The target is NrdH-redoxin from Bacillota, a small redox protein with a thioredoxin-like fold; the sequence used may be only one domain of it. The binder is an antibody Fv. Structures and binding effects alike are computed, not measured, and may be mistaken.

Target sequence: MAHKVEVYVQPGCADCRQAEEFLRELGIPFESYDVTADPEAYDRLVNRYESRVTATVVIDGQVFRGFGRNREAIARALQD

Starting Fv: VH: DVQLKQSGPGLVQPSQSLSITCTVSGFSLTSYDVHWVRQSPGKGLEWLGVIDGYGETDYNAAFISRLTISKDNSKSQVFFKMNSLQANDTGIYYCGREDSVDIEAYWGQGTSVTVSS VL: DIQMTQTTSSLSASLGDRVTISCRASQDILDFLNWYQQKPDGTVKLLIYYADDLISGVPSRFSGSGSGTDYSLTISNLEQEDIATYFCQQNFGEPYTFGGGTKLEIK

Computed backbone of the complex, before any changes:
């Protein structure tokens, strides 16, 4: 199944690099938003998704705050 | 539960290398980043670099020519090596893991390093 | 690199006082600002994350505020165990830089 996947990132964020590498290795298309350069992405992160954390991964509207600690849950969400 | 324990020599001669081992428990090195920070009298606290779960590193540009961070996931160990130490590298060196999701941070006990002149 | 400035290097106050420690960033850091406490024995503890989020177990007399380039740590009802040096740190972008620290002493 195709998923709508968004990743909210900032420059120099190691968790963010891990998130993107993980998705690329799985061949999962995703949109990456640099919250330090994109005010609308920052607003979505903080206000829509109620997150203060990068990486934040959003899969079909489900919010995962932090990648490394959610790796298994993210993998499960992508297998549906 | 989460602990980071540091070992390594405390006295270093000028132009020699510093090696510190950070042994972690309570978490997997494949799931979390480990950062290195030092505190010196002349420059206060300085972020030195990070190694991520995949083993990729980012370094502070001021240290990149002489700093190597590596790890052994199976031994739960992160290795810090810095070459060409000078007197102004004297300070306390820390490894740490930040946990921004639970709003927690875990630092090692620090390694006091003296570079004799 | 983003410069973090704590203009007050040392502060002396009485038990029960309210103290405020200031931190200024050389650019907007979008609230990616942490506060650390270093006790005299050298132990370092994170107090505040994302400008105003208290770390679990930190007493409520500690609070963070600010935005953009200007941030503050406030300690209300100062206690003896609050003797420490307080550092701000930005985690907006690498290298994650620290302020010079503010040493708090009790009269």
């Amino acid at each position: 199944m195709a998923h709508k996947v968004e990743v909210y990132v900032q420059p120099g964020c190691a968790d963010c690099r891990q998130a993107e590498e993980f998705l690329r290795e799985l061949g999962i298309p995703f949109e990456s938003y640099d919250v330090t350069a994109d005010p609308e992405a920052y607003d979505r992160l903080v206000n829509r998704y109620e997150s203060r954390v990068t990486a934040t991964v959003v899969i079909d509207g489900q919010v995962f705050r932090g990648f490394g600690r959610n790796r298994e849950a993210i993998a499960r969400a992508l297998q549906d | 539960d989460v602990q980071l324990k540091q070992s390594g020599p405390g006295l270093v001669q000028p132009s020699q290398s510093l090696s510190i081992t950070c042994t972690v428990s309570g978490f997997s090195l494949t799931s979390y980043d480990v950062h290195w920070v030092r505190q010196s009298p002349g420059k206060g606290l300085e972020w030195l670099g990070v190694i991520d779960g995949y083993g990729e590193t980012d370094y502070n540009a001021a240290f990149i020519s002489r700093l190597t961070i590596s790890k052994d996931n199976s031994k739960s160990q992160v290795f810090f090596k810095m070459n060409s130490l000078q007197a102004n590298d004297t300070g306390i060196y820390y490894c740490g893991r930040e946990d921004s999701v639970d709003i927690e941070a875990y630092w090692g006990q620090g390694t006091s390093v003296t570079v004799s002149s | 690199d983003i410069q973090m400035t704590q203009t007050t290097s040392s502060l002396s106050a009485s038990l029960g006082d309210r103290v405020t420690i200031s931190c200024r960033a050389s650019q907007d850091i979008l609230d990616f600002l942490n506060w650390y406490q270093q006790k005299p024995d050298g132990t370092v503890k994170l107090l505040i994350y994302y400008a105003d989020d208290l770390i679990s177990g930190v007493p409520s007399r500690f609070s963070g505020s600010g935005s953009g380039t200007d941030y503050s740590l406030t300690i209300s009802n100062l206690e003896q165990e609050d003797i420490a040096t307080y550092f701000c740190q930005q985690n907006f972008g690498e290298p994650y830089t620290f302020g010079g620290g503010t040493k708090l002493e009790i009269k």

Binder residues carry H: or L: for the heavy or light chain and are numbered sequentially along each chain, not by an antibody scheme. Residues without a prefix belong to the target.

The site combines helices and loops. In the starting model, the heavy chain meets the helix bearing Arg17, Gln18 and Glu21, and its CDR-H3 reaches Val53, Arg65 and Arg69. The light chain covers the loop residues Gln10, Gly12, Thr36 and Arg52, along with helical Tyr42. Each mutant is made from the best design so far, the parent, and is compared with it.

## Mutant 1: H:Glu56

H:p.Glu56Asp shortens an acidic side chain in CDR-H2 that lies close to the like charge of Glu21. With this mutation, the predicted interaction is essentially undisturbed. H:Asp56 makes no steady contact with the target, so withdrawing the charge seems to gain little. The parent stays.

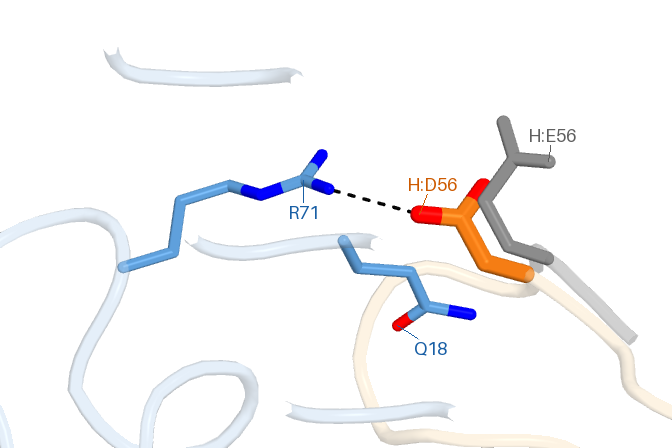
H:p.Glu56Asp near Gln18 and Arg71, with the old binder laid onto the new pose; in close-ups the old side chain is gray, the new one orange and target residues blue. Each close-up shows one of several predicted models, with close polar atoms joined by dashes; the text counts only contacts that most of the models share.

## Mutant 2: H:Asp102

H:p.Asp102Thr replaces a CDR-H3 aspartate that forms a salt bridge with Arg69. Placed in the parent, it leaves modelled binding about where it was. The threonine has no lasting contact, and the mutation is not kept. The bridge appears dispensable, perhaps because H:Asp99 also pairs with Arg69.

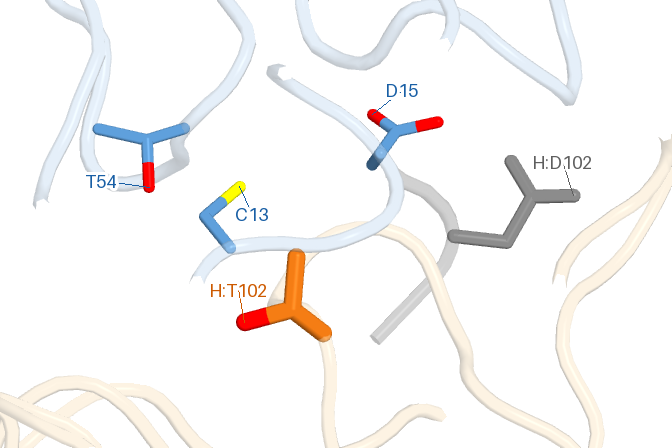
H:p.Asp102Thr with Cys13, Asp15 and Thr54, the old binder laid onto the new pose.

## Mutant 3: H:Gly53 and L:Tyr50

H:p.Gly53Thr + L:p.Tyr50Gln changes a CDR-H2 glycine that only grazes Gln18, and a CDR-L2 tyrosine that hydrogen-bonds to Tyr42 and rests against Arg52. Should this pair be adopted, the target is expected to be held more weakly. The mutant cannot be placed reliably, so its contacts are unknown. Either the bulk added at the glycine or the loss of the ring could be responsible, and neither mutation is kept.

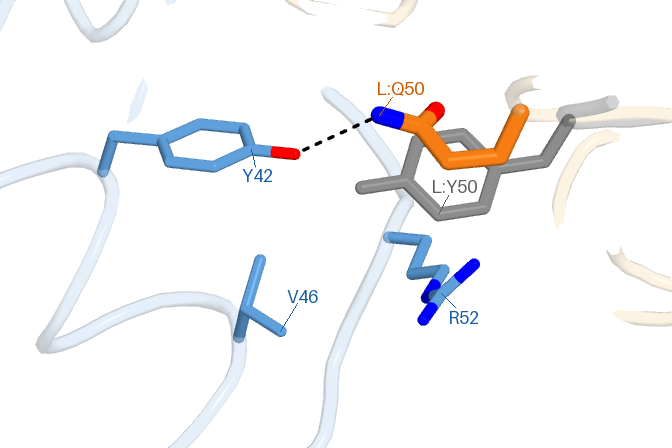
L:p.Tyr50Gln with Tyr42, Val46 and Arg52.

## Mutant 4: L:Phe32

L:p.Phe32Glu puts a carboxylate in place of the CDR-L1 ring that lies against Gln10. The computed outcome is a strongly destabilized complex, and the parent stays. No trustworthy pose emerges. A plausible reading is that the ring fills a sheltered space, where glutamate would lose packing and pay to shed its water.

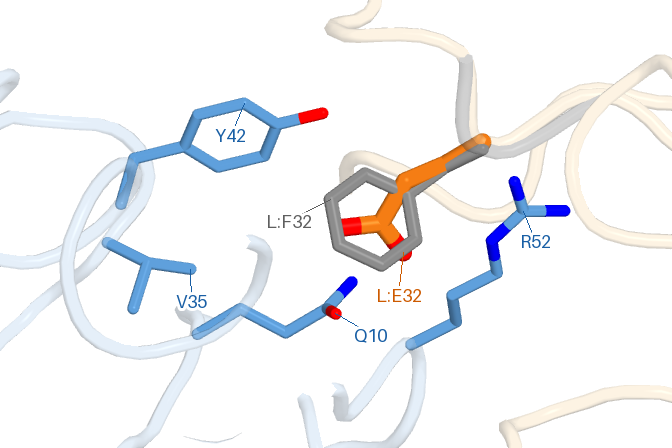
L:p.Phe32Glu laid onto the parent's pose, with Gln10, Val35, Tyr42 and Arg52.

## Mutant 5: L:Phe92

L:p.Phe92Gln alters a CDR-L3 residue that contacts Thr36 and makes a backbone hydrogen bond to Gln10. In this model, the mutation appears to leave the Fv no better or worse at binding. Glutamine still leans on Thr36, although the bond to Gln10 is gone. A ring seems unnecessary here, but the change earns no place in the parent.

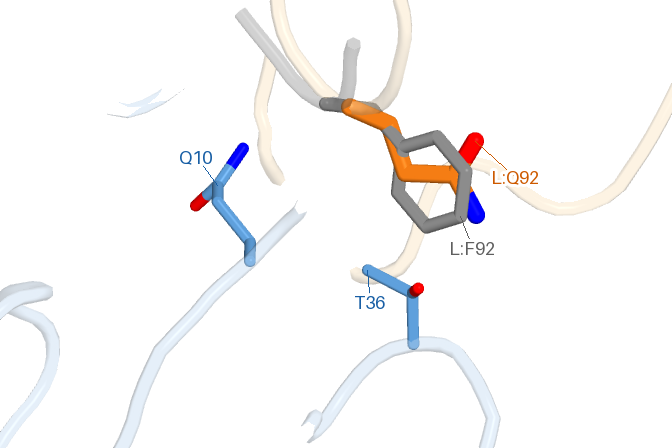
L:p.Phe92Gln with Gln10 and Thr36.

## Mutant 6: H:Tyr32

H:p.Tyr32Glu replaces the CDR-H1 tyrosine that sits against Arg69. Predicted affinity turns out about the same, and the parent is retained. The glutamate merely brushes Gln18 and forms no salt bridge with Arg69. The tyrosine's packing therefore probably contributes little.

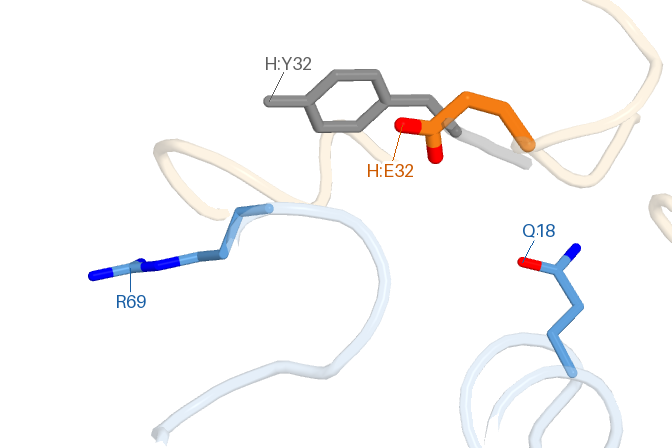
H:p.Tyr32Glu with Gln18 and Arg69.

## Mutant 7: H:Asp58 and H:Ile103

H:p.Asp58Tyr + H:p.Ile103Leu changes a CDR-H2 aspartate salt-bridged to Arg17 and a CDR-H3 isoleucine with no steady target contact. The modelled interaction is largely undisturbed by the pair, which is not carried forward. H:Tyr58 covers Ala14 and Arg17 and hydrogen-bonds to the arginine, while H:Leu103 remains uninvolved. The new contacts may offset the lost bridge, though the mutations are not tested apart.

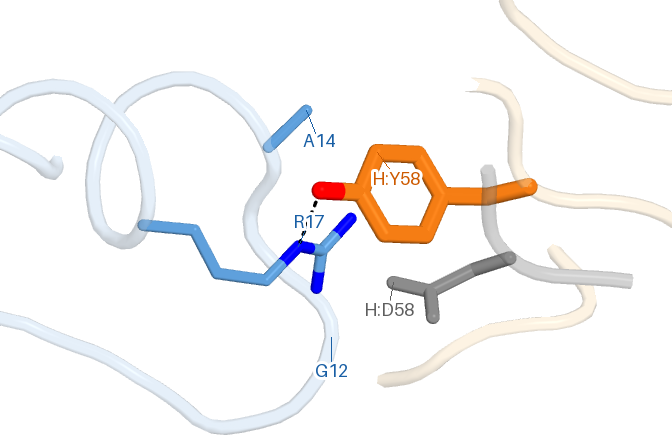
H:p.Asp58Tyr with Gly12, Ala14 and Arg17.

## Mutant 8: L:Tyr96

L:p.Tyr96Trp enlarges a CDR-L3 residue that hydrogen-bonds to the backbone of Gly12. Introduced into the parent, it leaves predicted binding much as before and is set aside. Tryptophan finds no steady contact, and H:Glu56 is no longer close to Glu21. Either the hydrogen bond matters little or the eased repulsion makes up for it.

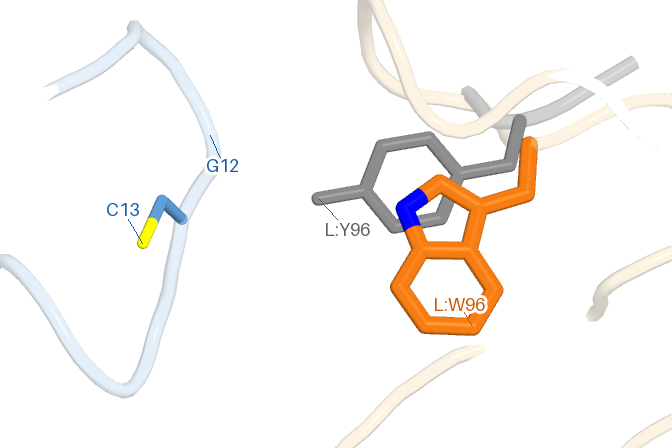
L:p.Tyr96Trp with Gly12 and Cys13.

## Mutant 9: H:Asp33

H:p.Asp33Asn removes the charge from a CDR-H1 residue that hydrogen-bonds to Gln18. With it, the target is expected to be held more tightly, and this mutant becomes the parent.

The asparagine only lightly touches Ala14, Asp15 and Gln18, but CDR-H3 changes its contacts. H:Val101 trades Arg69 for Thr54, H:Asp102 gives up its Arg69 bridge for a hydrogen bond to the Ala14 backbone, and H:Glu98 comes near the like charge of Asp15. These shifts do not clearly explain the gain. One likely contribution is that a neutral amide suits the neighbourhood of Asp15 better than a carboxylate does.

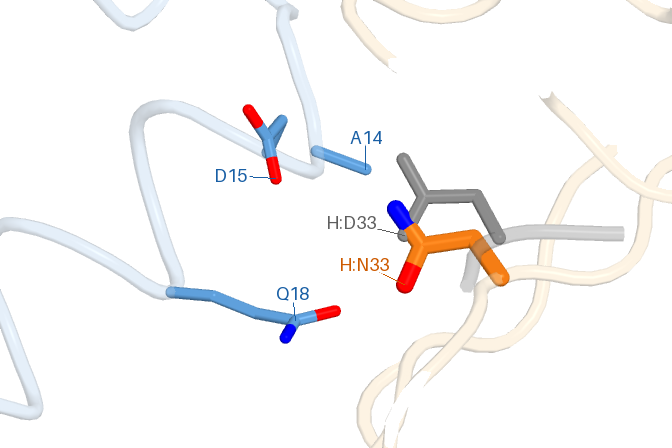
H:p.Asp33Asn with Ala14, Asp15 and Gln18.

## Mutant 10: L:Leu30

L:p.Leu30Arg replaces a CDR-L1 leucine that nestles against Tyr42 and makes a backbone hydrogen bond to it. The predicted outcome is a severely destabilized complex, so the parent stays. The mutant's pose is too uncertain to read. A long, charged side chain probably fits poorly where a compact hydrophobic one meets the tyrosine ring.

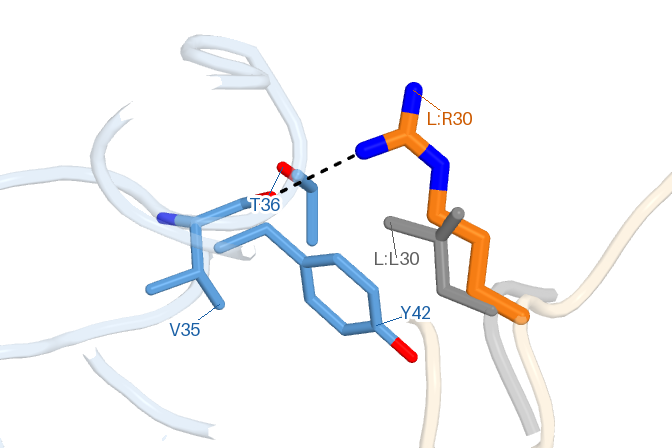
L:p.Leu30Arg with Val35, Thr36 and Tyr42.

## Mutant 11: L:Tyr50

L:p.Tyr50Leu puts an aliphatic side chain where tyrosine hydrogen-bonds to Tyr42 and lies along Arg52. In this model, the Fv appears worse at binding, and the mutation is dropped. Leucine still contacts Arg52 and adds a backbone hydrogen bond to it, but no longer engages Tyr42. L:Leu30 also loses its packing on Tyr42, while H:Glu98 moves clear of Asp15. Hydrophobicity alone seems insufficient, perhaps because leucine cannot span the space between Tyr42 and Arg52.

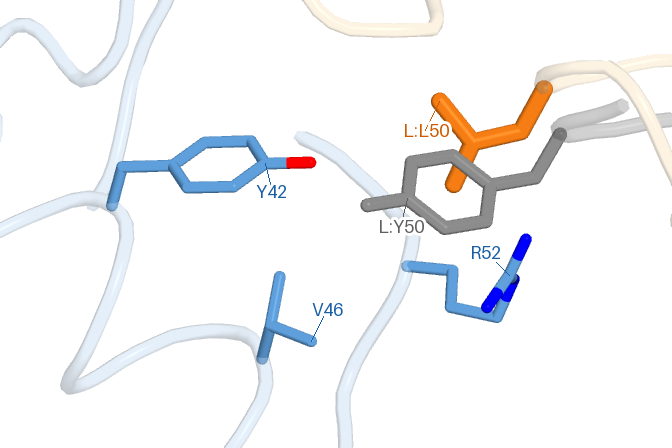
L:p.Tyr50Leu with Tyr42, Val46 and Arg52.

## Mutant 12: L:Asp53

L:p.Asp53Glu lengthens a CDR-L2 aspartate that both packs against Arg52 and forms a salt bridge with it. Computed affinity turns out essentially unchanged, and the parent stays. Glutamate makes the same contacts, suggesting that the flexible arginine accommodates either length.

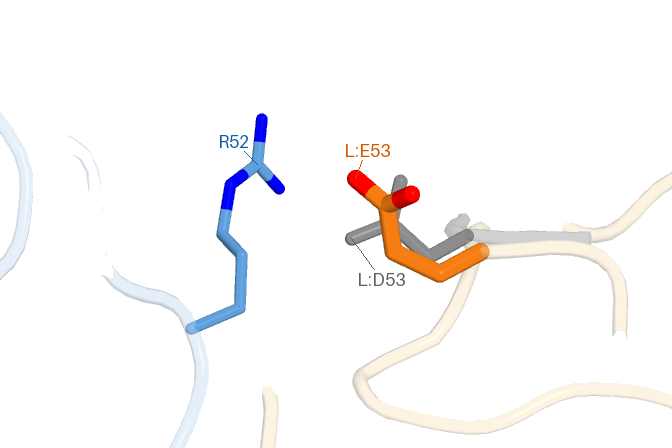
L:p.Asp53Glu with Arg52.

## Mutant 13: L:Tyr50

L:p.Tyr50Phe removes the hydroxyl from the tyrosine that hydrogen-bonds to Tyr42 and contacts Arg52. Due to this mutation, the predicted interaction is reinforced, and the mutant becomes the parent.

Phenylalanine settles against Tyr42, Val46 and Arg52, and L:Tyr49 now reaches Arg52 too. In exchange, L:Phe32 loses contact with Tyr42 and H:Asp102 loses its bond to Ala14. Taken with the leucine mutant, this suggests that the flat ring is what counts, and that without the hydroxyl it sits better on a largely nonpolar patch.

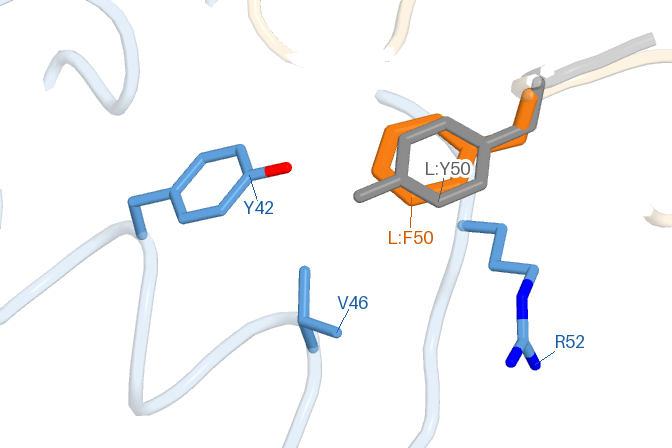
L:p.Tyr50Phe with Tyr42, Val46 and Arg52.

## Mutant 14: H:Asp52

H:p.Asp52Gly removes a CDR-H2 side chain that forms a salt bridge with Arg17. Placed in the parent, it shifts modelled binding unfavorably and is not kept.

Glycine has only a glancing contact with Gln18, and its neighbours rearrange. H:Glu56 loses the salt bridge it has with Arg17 in this parent, H:Gly53 loses a backbone bond to Gln18, and H:Tyr54 moves from Glu25 to Arg71. New hydrogen bonds from H:Asn33 and H:Glu56 to Gln18 apparently do not compensate. The aspartate probably both pairs with Arg17 and helps hold the loop in position.

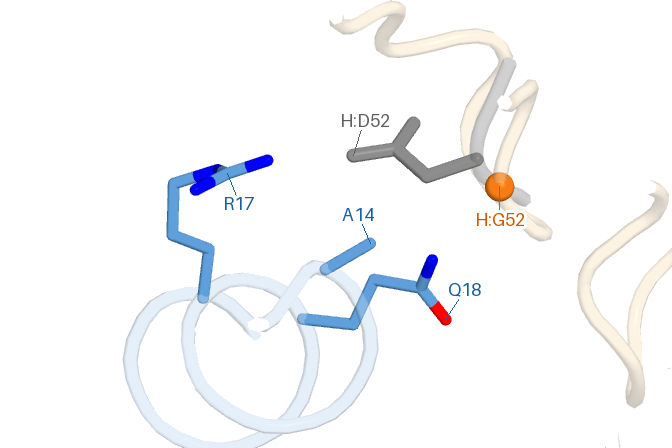
H:p.Asp52Gly with Ala14, Arg17 and Gln18.

## Mutant 15: H:Asp58 and L:Glu94

H:p.Asp58Met + L:p.Glu94Ile replaces the aspartate bridged to Arg17 and a CDR-L3 glutamate resting on Gly12. Should both be adopted, the target is predicted to be held more tightly, and the pair is carried forward.

H:Met58 lies across Gly12 and Arg17, L:Ile94 keeps the Gly12 contact, and H:Glu56 gains a backbone hydrogen bond to Arg17. Glycine offers no charge to pair with, so nonpolar cover may suit it better. Neither mutation can be credited alone, although this and the earlier tyrosine mutant both suggest that H:Asp58 is replaceable.

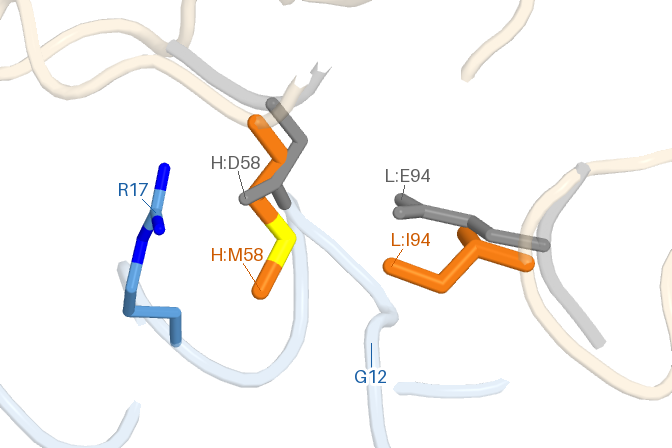
H:p.Asp58Met + L:p.Glu94Ile with Gly12 and Arg17.

## Mutant 16: H:Asn33

H:p.Asn33Gln lengthens the CDR-H1 amide, which in the current parent hydrogen-bonds to Gln18. The computed outcome is a more stable complex, and the mutation is kept.

Glutamine gives up that bond and packs against Ala14 and Asp15. H:Ser31 gains a backbone bond to Gln18, H:Met58 reaches Ala14, and H:Tyr54 hydrogen-bonds to Glu25 instead of Arg71, while H:Asp52 loses its packing on Gln18. The extra methylene likely lets the side chain reach the helix while remaining uncharged beside Asp15.

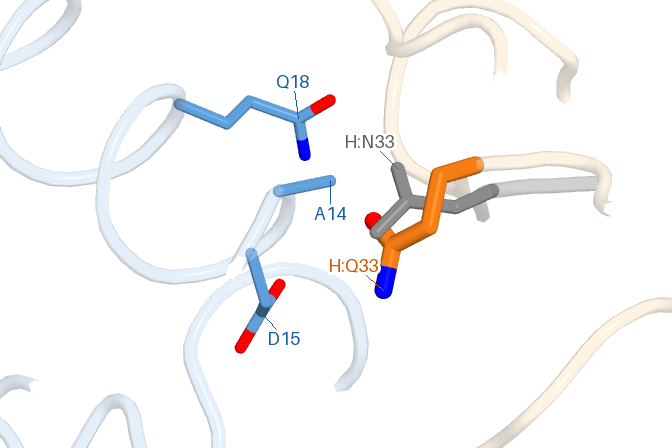
H:p.Asn33Gln with Ala14, Asp15 and Gln18.

## The resulting design

Mutant 16 is the best design overall. Relative to the start it carries H:p.Asp33Gln + H:p.Asp58Met + L:p.Tyr50Phe + L:p.Glu94Ile. It is predicted to bind far better than the starting Fv, and its interface is modelled with confidence.

Final Fv: VH: DVQLKQSGPGLVQPSQSLSITCTVSGFSLTSYQVHWVRQSPGKGLEWLGVIDGYGETMYNAAFISRLTISKDNSKSQVFFKMNSLQANDTGIYYCGREDSVDIEAYWGQGTSVTVSS VL: DIQMTQTTSSLSASLGDRVTISCRASQDILDFLNWYQQKPDGTVKLLIYFADDLISGVPSRFSGSGSGTDYSLTISNLEQEDIATYFCQQNFGIPYTFGGGTKLEIK

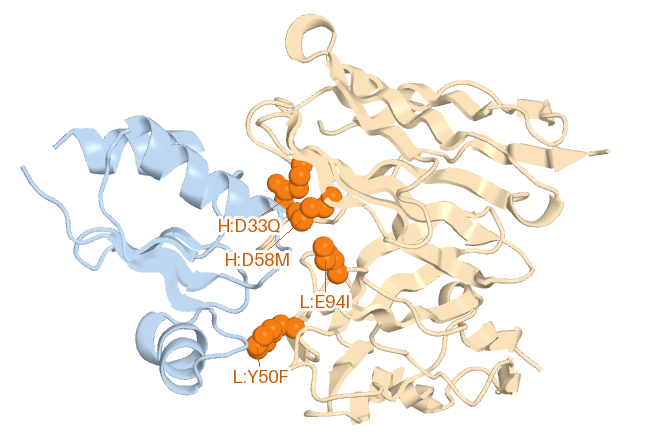
The whole final complex, with the target pale blue, the binder pale orange and the side chains that differ from the start as orange spheres.

## What the target wants

On the light-chain side, the predictions favor hydrophobic packing over Gln10, Val35, Thr36, Tyr42, Val46 and Arg52. That means keeping L:Leu30 and L:Phe32, and using L:Phe50 in preference to tyrosine or leucine. Nearby, either acid serves at L:53 to pair with Arg52.

On the heavy-chain side, they favor keeping H:Asp52 opposite Arg17, with a neutral amide at H:33 beside Ala14 and Asp15, preferably glutamine. Around Gly12, nonpolar H:Met58 and L:Ile94 are favored as a pair. H:Tyr32, H:Glu56, H:Asp102, L:Phe92 and L:Tyr96 each tolerate the one replacement tried, without predicted gain.

The changes to avoid are arginine at L:30 and glutamate at L:32, which bring the largest predicted losses, along with removing the ring at L:50 or the side chain of H:Asp52. Although the site is rich in arginine, the predictions favor keeping the acid that anchors Arg17 while giving neutral, well-fitting side chains to the surface around Gly12, Ala14 and Asp15.